Designing a minibinder against a Bacteroidales ComF family protein

The target was a ComF family protein from Bacteroidales, or possibly one domain of it. Its site was a mostly helical surface with hydrophobic side chains among charged ones.

Target sequence: MTENEPIKTVSDGITFLSTGRYYDGINRWVAHKLKDGDNDAIDYAARQIAKVIPQNAVLVPIPGHHGKAEQTMQLARAISSYTHLPIVEALRGIERDSQYDAKKRGQTLSAEDMGFYKYKDLPSNRTPYLIDNVVDTGNTAKAAIRALGCGTVASFAMSDTLLQREETRSLRR

Starting minibinder, 80 residues: MLDKADERFLFRLFYRSVLEAFASSGGGSSEPFRSISLDDLKDFFAEFLRRFSSGDGDPESLTEETKERLRSIYEALKKQ

In silico complex, binder last:
Amino acid sequence: MTENEPIKTVSDGITFLSTGRYYDGINRWVAHKLKDGDNDAIDYAARQIAKVIPQNAVLVPIPGHHGKAEQTMQLARAISSYTHLPIVEALRGIERDSQYDAKKRGQTLSAEDMGFYKYKDLPSNRTPYLIDNVVDTGNTAKAAIRALGCGTVASFAMSDTLLQREETRSLRR
Amino acid sequence: MLDKADERFLFRLFYRSVLEAFASSGGGSSEPFRSISLDDLKDFFAEFLRRFSSGDGDPESLTEETKERLRSIYEALKKQ
């Protein structure tokens, strides 16, 4: 049996960790089923992520476009079931009333700052791992890290766009 | 190779995806479950994994007709 190493890259000082590339093997197919909330896809992805997250982690699901972590919370719960790591919903995003008020006043929030804010404190003795299904450009995850002030991003799959942009001399492949 | 738990999750996901693909294309004229034996489906799954893992499959265990059916199912799954 050959065990794959996790894919790791750093973009804008933020560490991104993933179990595989989006277009490799079955990953795209699994990722689509994750988006649909398929429990077998969730458990498979959670088991892959569980192999690469350290035992001193705290899981922080990244909120979706409705301001709460929904699909990423399902994934985080599955990871926790295999690792026994705690979950803290430390981030929230812009609620509809806040977006409506901003639009009514003619304001435009920057993409990097839109929506995410720290909602709960994290335990000081654990390393935050922000959970996402798939990382494409990394912009959503970077905004989440900036709002939280710390952490590493962990996902099931990572796009080649992010990997190629960093052009590292890694020998981990 | 995959451990058994990972393989079980992927097989169940694959099985439902195949049933959905046949139900969509079959128009109700025949049930996909009755047109594909469990042994054939296990062979399709093994070939599916072989093409997208490391090439540690046994492709000689599949007939060319079975491989063509698998290819068609696989292409349908990729478009989801």
């Amino acid at each position: 049996m050959t065990e794959n190493e996790p894919i790791k890259t750093v973009s804008d000082g933020i560490t991104f960790l993933s179990t595989g590339r989006y277009y490799d093997g079955i990953n795209r197919w699994v990722a689509h089923k994750l988006k649909d909330g398929d429990n077998d896809a969730i458990d498979y992805a959670a088991r892959q992520i569980a192999k690469v997250i350290p035992q001193n982690a705290v899981l922080v699901p990244i909120p979706g476009h409705h301001g709460k972590a929904e699909q990423t919370m399902q994934l985080a719960r599955a990871i926790s079931s295999y690792t026994h790591l705690p979950i803290v919903e430390a981030l929230r995003g812009i609620e509809r009333d806040s977006q409506y008020d901003a639009k009514k006043r003619g304001q435009t929030l920057s993409a990097e700052d839109m929506g995410f804010y720290k909602y709960k404190d994290l335990p000081s003795n654990r390393t935050p791992y922000l959970i996402d299904n798939v990382v494409d450009t990394g912009n959503t995850a970077k905004a989440a890290i900036r709002a939280l002030g710390c952490g590493t991003v962990a996902s099931f799959a990572m796009s080649d766009t992010l990997l190629q942009r960093e052009e590292t001399r890694s020998l981990r492949r | 190779m995959l451990d058994k738990a990972d393989e079980r999750f992927l097989f169940r996901l694959f099985y439902r995806s195949v049933l959905e693909a046949f139900a969509s294309s079959g128009g109700g004229s025949s049930e996909p479950f009755r047109s594909i034996s469990l042994d054939d489906l296990k062979d399709f799954f093994a070939e599916f994994l072989r093409r997208f893992s490391s090439g540690d499959g046994d492709p000689e265990s599949l007939t060319e007709e079975t491989k063509e059916r698998l290819r068609s199912i696989y292409e349908a799954l990729k478009k989801q």

The site included the target's hydrophobic Ile26, Trp29, Ala41 and Tyr44, acidic Asp38 and Asp40, and basic Arg28, Lys33, Arg47 and Lys51. The starting binder met it mainly with helix 1, helped by helix 3. Each step mutated the reference, meaning the best design up to that point. The structures and binding effects described here may be plausible, but they were computed and not measured.

Step 1. A5R/L10K/L13M was predicted to bind far worse, and no reliable complex emerged. In helix 1 of the reference, Leu10 lay against the target's Ile26 and Tyr44, and Leu13 against its Trp29, Lys33, Asp38 and Ala41. Binder Ala5 only grazed target Arg47. A lysine between hydrophobic side chains seemed the likeliest problem, since burying a charge is costly, although the three mutations could not be separated.

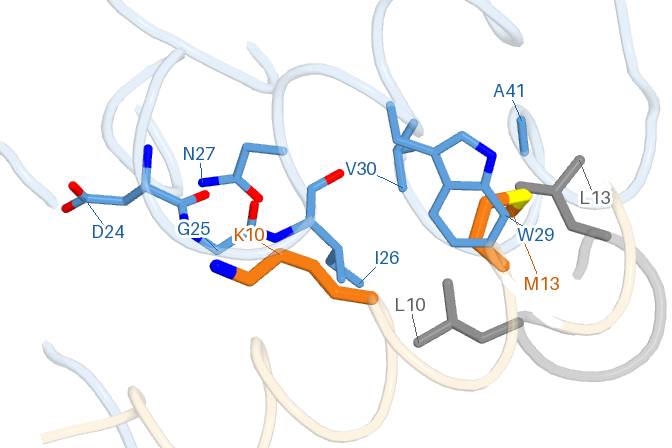
L13M and L10K overlaid on the earlier pose near target Ile26, Trp29 and Ala41, with old side chains in gray, new ones in orange and target residues in blue. In every panel, a dashed line is a polar contact in that particular model; the text goes by what most predictions agree on, which may be fewer bonds.

Step 2. With F9V/L13Y/K78L, predicted affinity fell sharply and the binder's placement became uncertain. Binder Phe9 had covered the target's Asp40, Asp43 and Arg47, while Lys78 in helix 4 had made a backbone hydrogen bond to target Arg28. Valine offered less surface at position 9, and tyrosine may have been too bulky for the space that Leu13 occupied.

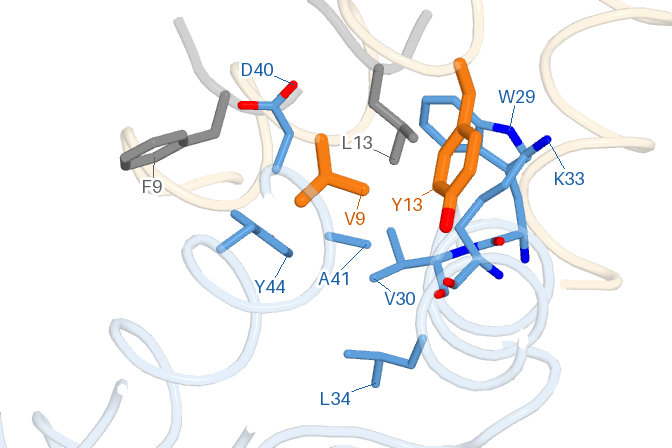
L13Y and F9V overlaid on the earlier pose beside target Trp29, Lys33, Asp40 and Tyr44.

Step 3. D3W/L10Q/R16W/E20Q underperformed badly in silico, giving no dependable pose. It removed the charges behind salt bridges from binder Asp3 to target Arg47, binder Arg16 to target Asp38 and Asp40, and binder Glu20 to target Lys33. It also made the hydrophobic position 10 polar. Any of these losses could have contributed.

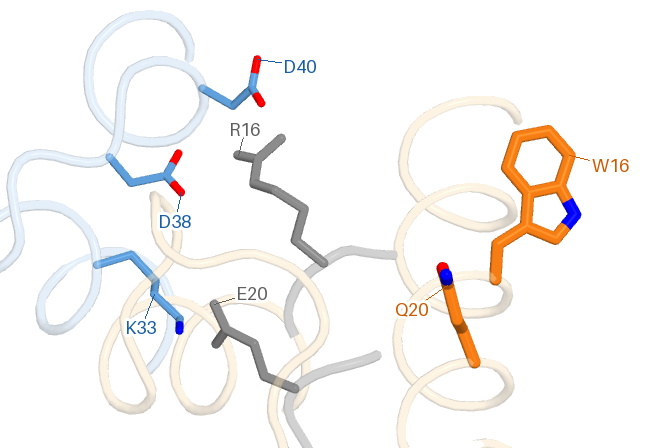
R16W and E20Q overlaid on the earlier pose by target Lys33, Asp38 and Asp40.

Step 4. F9I/L13V was predicted to bind better and became the reference. Binder Ile9 kept the contact with target Asp40 and reached Tyr44 in place of Asp43 and Arg47. Binder Val13 still touched the target's Trp29, Lys33 and Ala41, and traded Asp38 for Asp40. These smaller, branched side chains, a helical turn apart, may have let helix 1 fit more snugly, but the gain belonged to the pair.

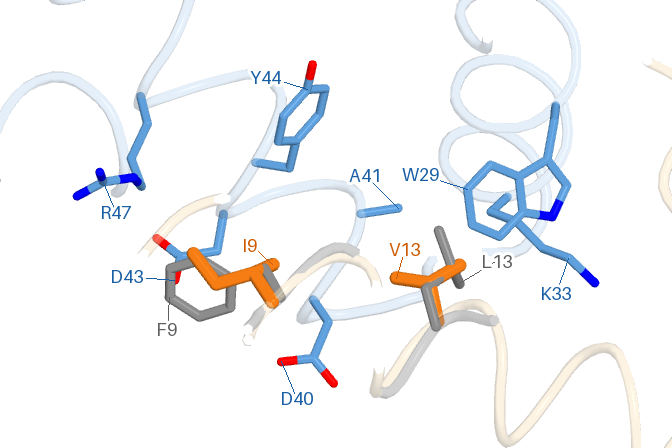
L13V and F9I among target Trp29, Lys33, Asp40, Ala41 and Tyr44.

Step 5. L10Q/V13L was computed to be highly unfavorable, and the complex could not be modelled with confidence. Leucine at binder position 13 had been tolerated in the starting design, so suspicion fell more on Gln10. Its polar amide was probably a poor replacement for leucine against the target's Ile26 and Tyr44.

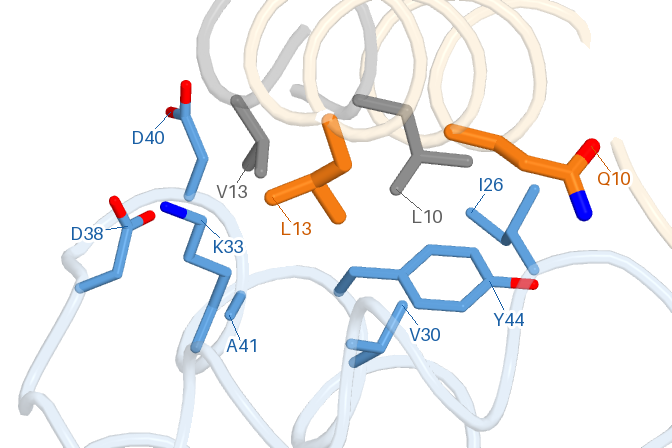
V13L and L10Q near target Ile26, Lys33, Ala41 and Tyr44.

Step 6. Predicted affinity dropped steeply for D6E/L10A/F14M, which had no well-defined binding mode. Binder Asp6 had formed salt bridges with the target's Arg47 and Lys51, hydrogen-bonded to Gln48 and rested on Tyr44. Glutamate kept the charge, but its extra length may have upset that network. Meanwhile, alanine removed most of the side chain at position 10, and methionine replaced the ring that binder Phe14 had set against target Trp29.

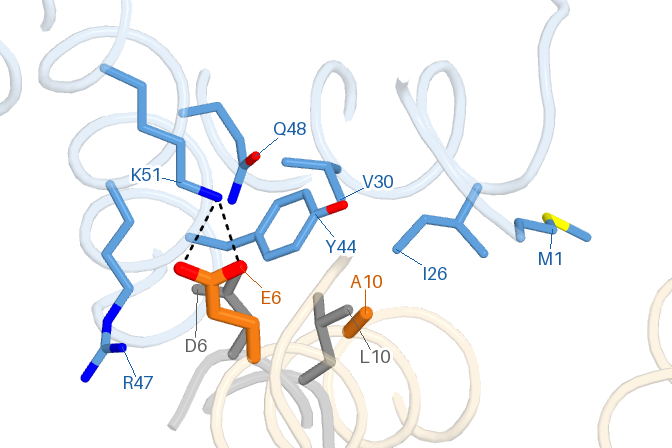
D6E and L10A with target Ile26, Tyr44, Arg47, Gln48 and Lys51.

Step 7. S17D/P32I was predicted to bind much worse, with no trustworthy placement. Binder Ser17 in helix 1 had hydrogen-bonded to target Trp29, and a charged aspartate may have sat poorly beside that ring. Binder Pro32 in helix 2 had no stable contact with the target, so any effect of replacing it was presumably indirect, perhaps through the fold.

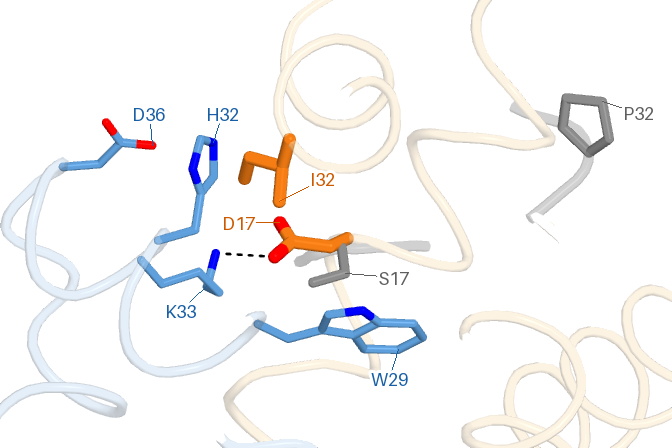
S17D and P32I, shown with target Trp29, His32, Lys33 and Asp36.

Step 8. F14M/F52Q fell far below the reference in silico and yielded no convincing complex. Binder Phe14 had leaned on target Trp29, and Phe52 in helix 3 on target Ile26. Exchanging these rings for a flexible chain and a polar amide probably weakened the cover over this hydrophobic patch from both helices.

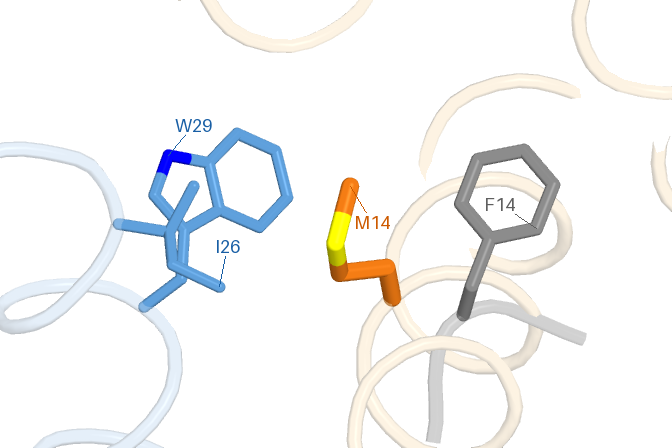
F14M next to target Ile26 and Trp29.

Step 9. R16K/D40E/F52L/G57K was computed to be unfavorable, and the binder shifted on the target. Its Lys16 kept the salt bridges to target Asp38 and Asp40 but lost arginine's packing against the latter. Leu52 no longer held target Ile26, and binder positions 40 and 57 made no lasting contact before or after. In the new pose, binder Val13 moved from target Trp29 to Val30 and binder Asp6 left target Tyr44, while binder Phe14 and Ser17 gained packing on target Ile26 and Trp29, respectively. Which mutation drove the shift was unclear.

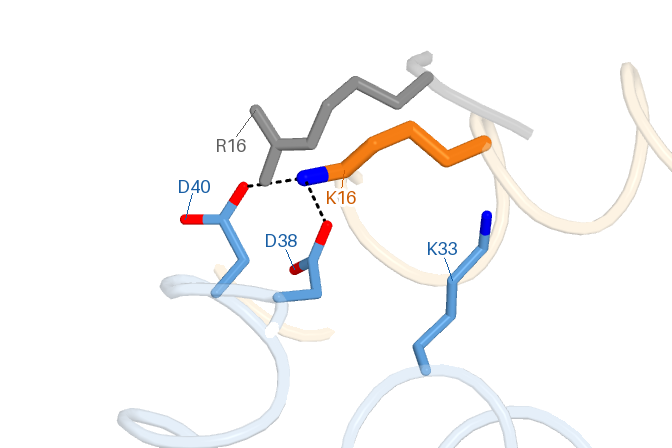
R16K with target Lys33, Asp38 and Asp40.

Step 10. S24A/S25D/F52L outperformed the reference by a wide margin in silico and replaced it. Binder Leu52 now nestled against the target's Gly25, Ile26 and Trp29, where phenylalanine had reached only Ile26. The gain came despite the loss of the salt bridge from binder Glu20 to target Lys33. Binder positions 24 and 25 stayed off the interface, though alanine may have steadied the end of helix 1. Since F52L had also been in step 9, any benefit from leucine apparently depended on the accompanying mutations.

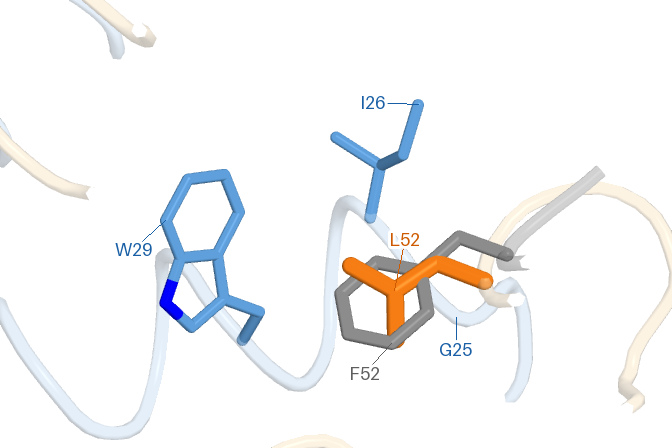
F52L against target Gly25, Ile26 and Trp29.

Step 11. For M1I/V13D/F45Y, predicted affinity fell heavily and no pose was dependable. Binder Val13 had been surrounded by the target's Trp29, Lys33, Asp40 and Ala41. An aspartate there would be partly buried next to another acid, a plausible cause of the drop. The other mutations were more peripheral: binder Met1 had touched the target's own Met1, and Phe45 in helix 3 had only brushed target Trp29.

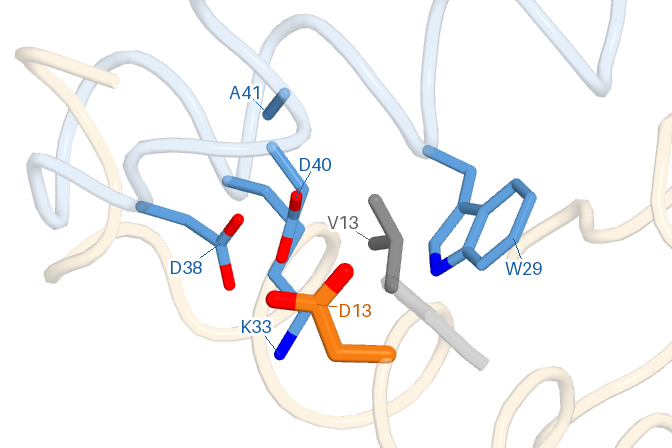
V13D overlaid on the earlier pose amid target Trp29, Lys33, Asp40 and Ala41.

Step 12. M1Q/S17H/I36V/S53K raised predicted affinity and was carried forward. Binder Ser17 had by then been hydrogen-bonding to target Lys33. His17 kept that bond and added packing against both Lys33 and Trp29, suggesting that a polar ring suited this mixed spot. The binder's Gln1 and Lys53 made only glancing contacts, and Val36 had no steady one. Elsewhere, binder Glu20 regained its salt bridge to target Lys33, binder Glu60 formed one with target Arg28, and binder Leu10 lost a contact with target Trp29. Histidine was a likely contributor but was not tested alone.

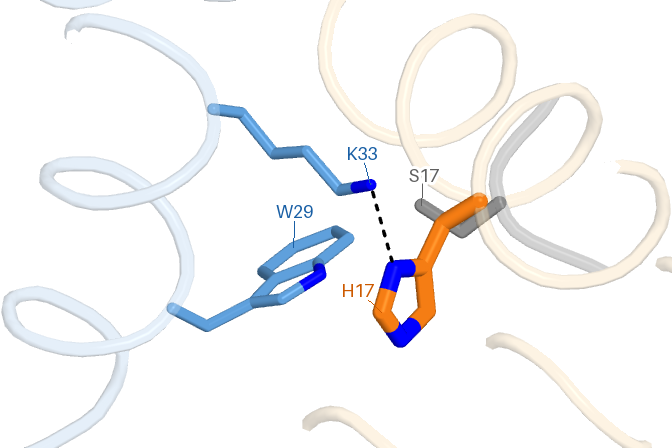
S17H beside target Trp29 and Lys33.

Step 13. I9M/R16Y/E20Q/E60Q was predicted to bind far more weakly, leaving the complex unresolved. The binder lost the charges that paired Arg16 with target Asp38 and Asp40, Glu20 with target Lys33, and Glu60 with target Arg28. Neutral side chains could still hydrogen-bond but could not replace that electrostatic attraction. Methionine may also have fitted less firmly than Ile9 against the target's Asp40, Asp43 and Tyr44.

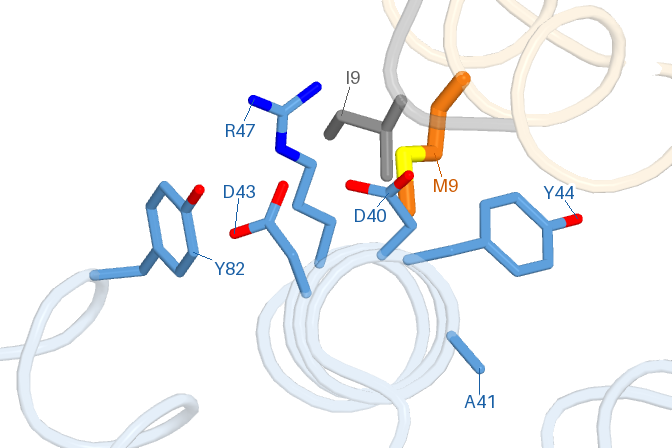
I9M near target Asp40, Asp43, Tyr44 and Arg47.

Step 14. L2F/D3E/F48Y/D58E underperformed severely in silico, and its pose was unreliable. In the binder's opening loop, Leu2 had rested on target Tyr44 and Asp3 had paired with target Arg47. Phe48 in helix 3 had contacted target Trp29, while binder Asp58 only skimmed target Arg28. Each replacement was fairly conservative but larger, so crowding was possible, as was an unpaired hydroxyl on Tyr48. The contacts did not single out a cause.

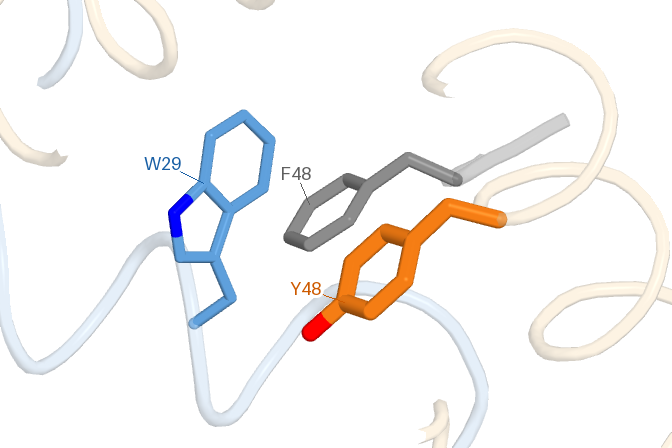
F48Y overlaid on the earlier pose at target Trp29.

Step 15. A5M/F14L/E20R/K53T came out strongly unfavorable in the computation, without a credible binding mode. Binder Arg20 put a positive charge where glutamate had paired with target Lys33, probably turning attraction into repulsion. Leu14 stayed hydrophobic but lacked the ring that had met target Trp29. Binder positions 5 and 53 had been only marginally involved.

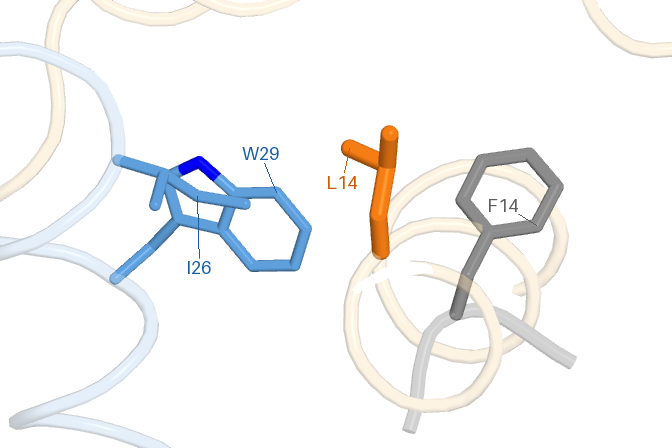
F14L by target Ile26 and Trp29.

Step 16. F14Y/D58E lowered predicted affinity greatly, and the binder could not be placed reliably. Tyrosine kept the ring at binder position 14, but its hydroxyl may have been unwelcome near target Trp29. Every variant that replaced Phe14 had fared poorly, hinting at a close fit. However, D58E had also appeared in step 14 and could not be cleared, despite the faint contact between binder Asp58 and target Arg28.

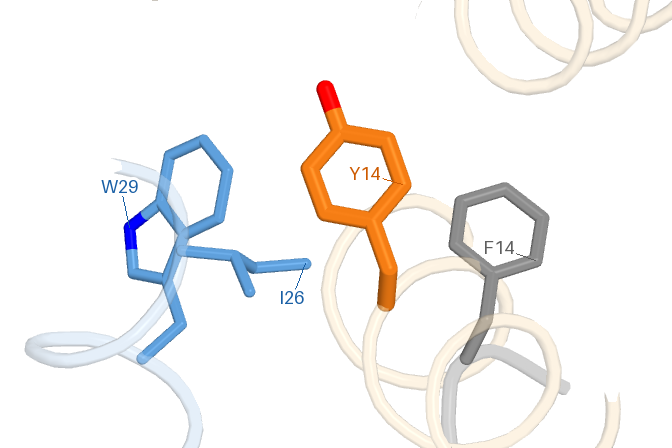
F14Y alongside target Ile26 and Trp29.

Step 17. D6L/L10E/E20D/L49V was predicted to bind much worse and produced no firm pose. Binder Leu6 could not reproduce aspartate's polar bonds to the target's Arg47, Gln48 and Lys51, while Glu10 brought a charge to target Ile26 and Tyr44. The chemistry thus seemed mismatched at both positions. The binder also had a shorter reach from position 20 toward target Lys33, and a smaller side chain at position 49, on the fringe of target Ile26 and Trp29.

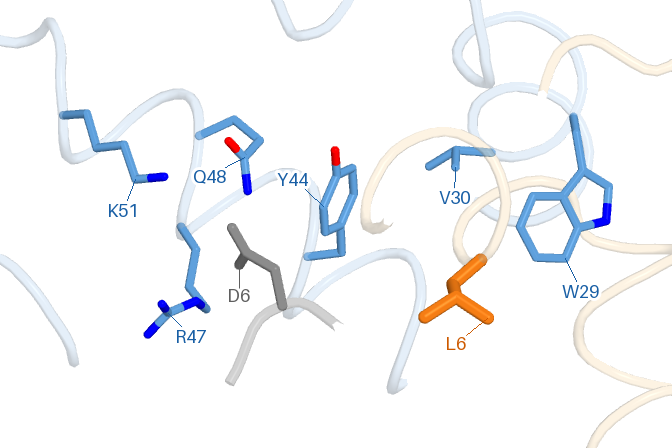
D6L overlaid on the earlier pose near target Tyr44, Arg47, Gln48 and Lys51.

The best design overall came from step 12 and combined F9I/L13V, S24A/S25D/F52L and M1Q/S17H/I36V/S53K. It was predicted to bind far better than the starting design, with a confidently modelled interface.

Final sequence: QLDKADERILFRVFYRHVLEAFAADGGGSSEPFRSVSLDDLKDFFAEFLRRLKSGDGDPESLTEETKERLRSIYEALKKQ

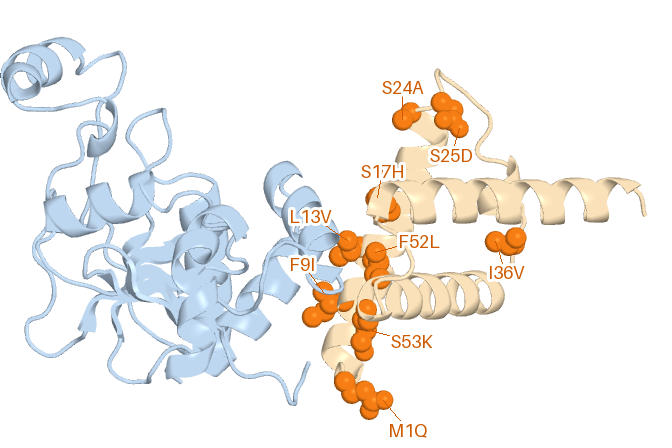
The final complex, with the target in pale blue, the binder in pale orange and side chains that differ from the start as orange spheres.

Because mutations always came in groups, the preferences at single positions remained inferences. The predictions favored a hydrophobic center on binder helix 1: compact Ile9 and Val13 near the target's Asp40, Leu10 against its Ile26 and Tyr44, and Phe14 against its Trp29. Binder Phe48 and Leu52 completed the cover over Trp29 from helix 3, and His17 offered a polar ring to target Trp29 and Lys33.

Around that center, the predictions favored complementary charges. The binder's Asp3 and Asp6 served the target's Arg47 and Lys51 patch, Arg12 and Arg16 its Asp38 and Asp40 patch, Glu20 its Lys33, and Glu60 its Arg28. They argued against polar, charged or very small residues at binder position 10, a bulky ring or an acid at 13, replacing Phe14, and neutralizing or reversing several of the surrounding charges or doing so alongside changes to the center.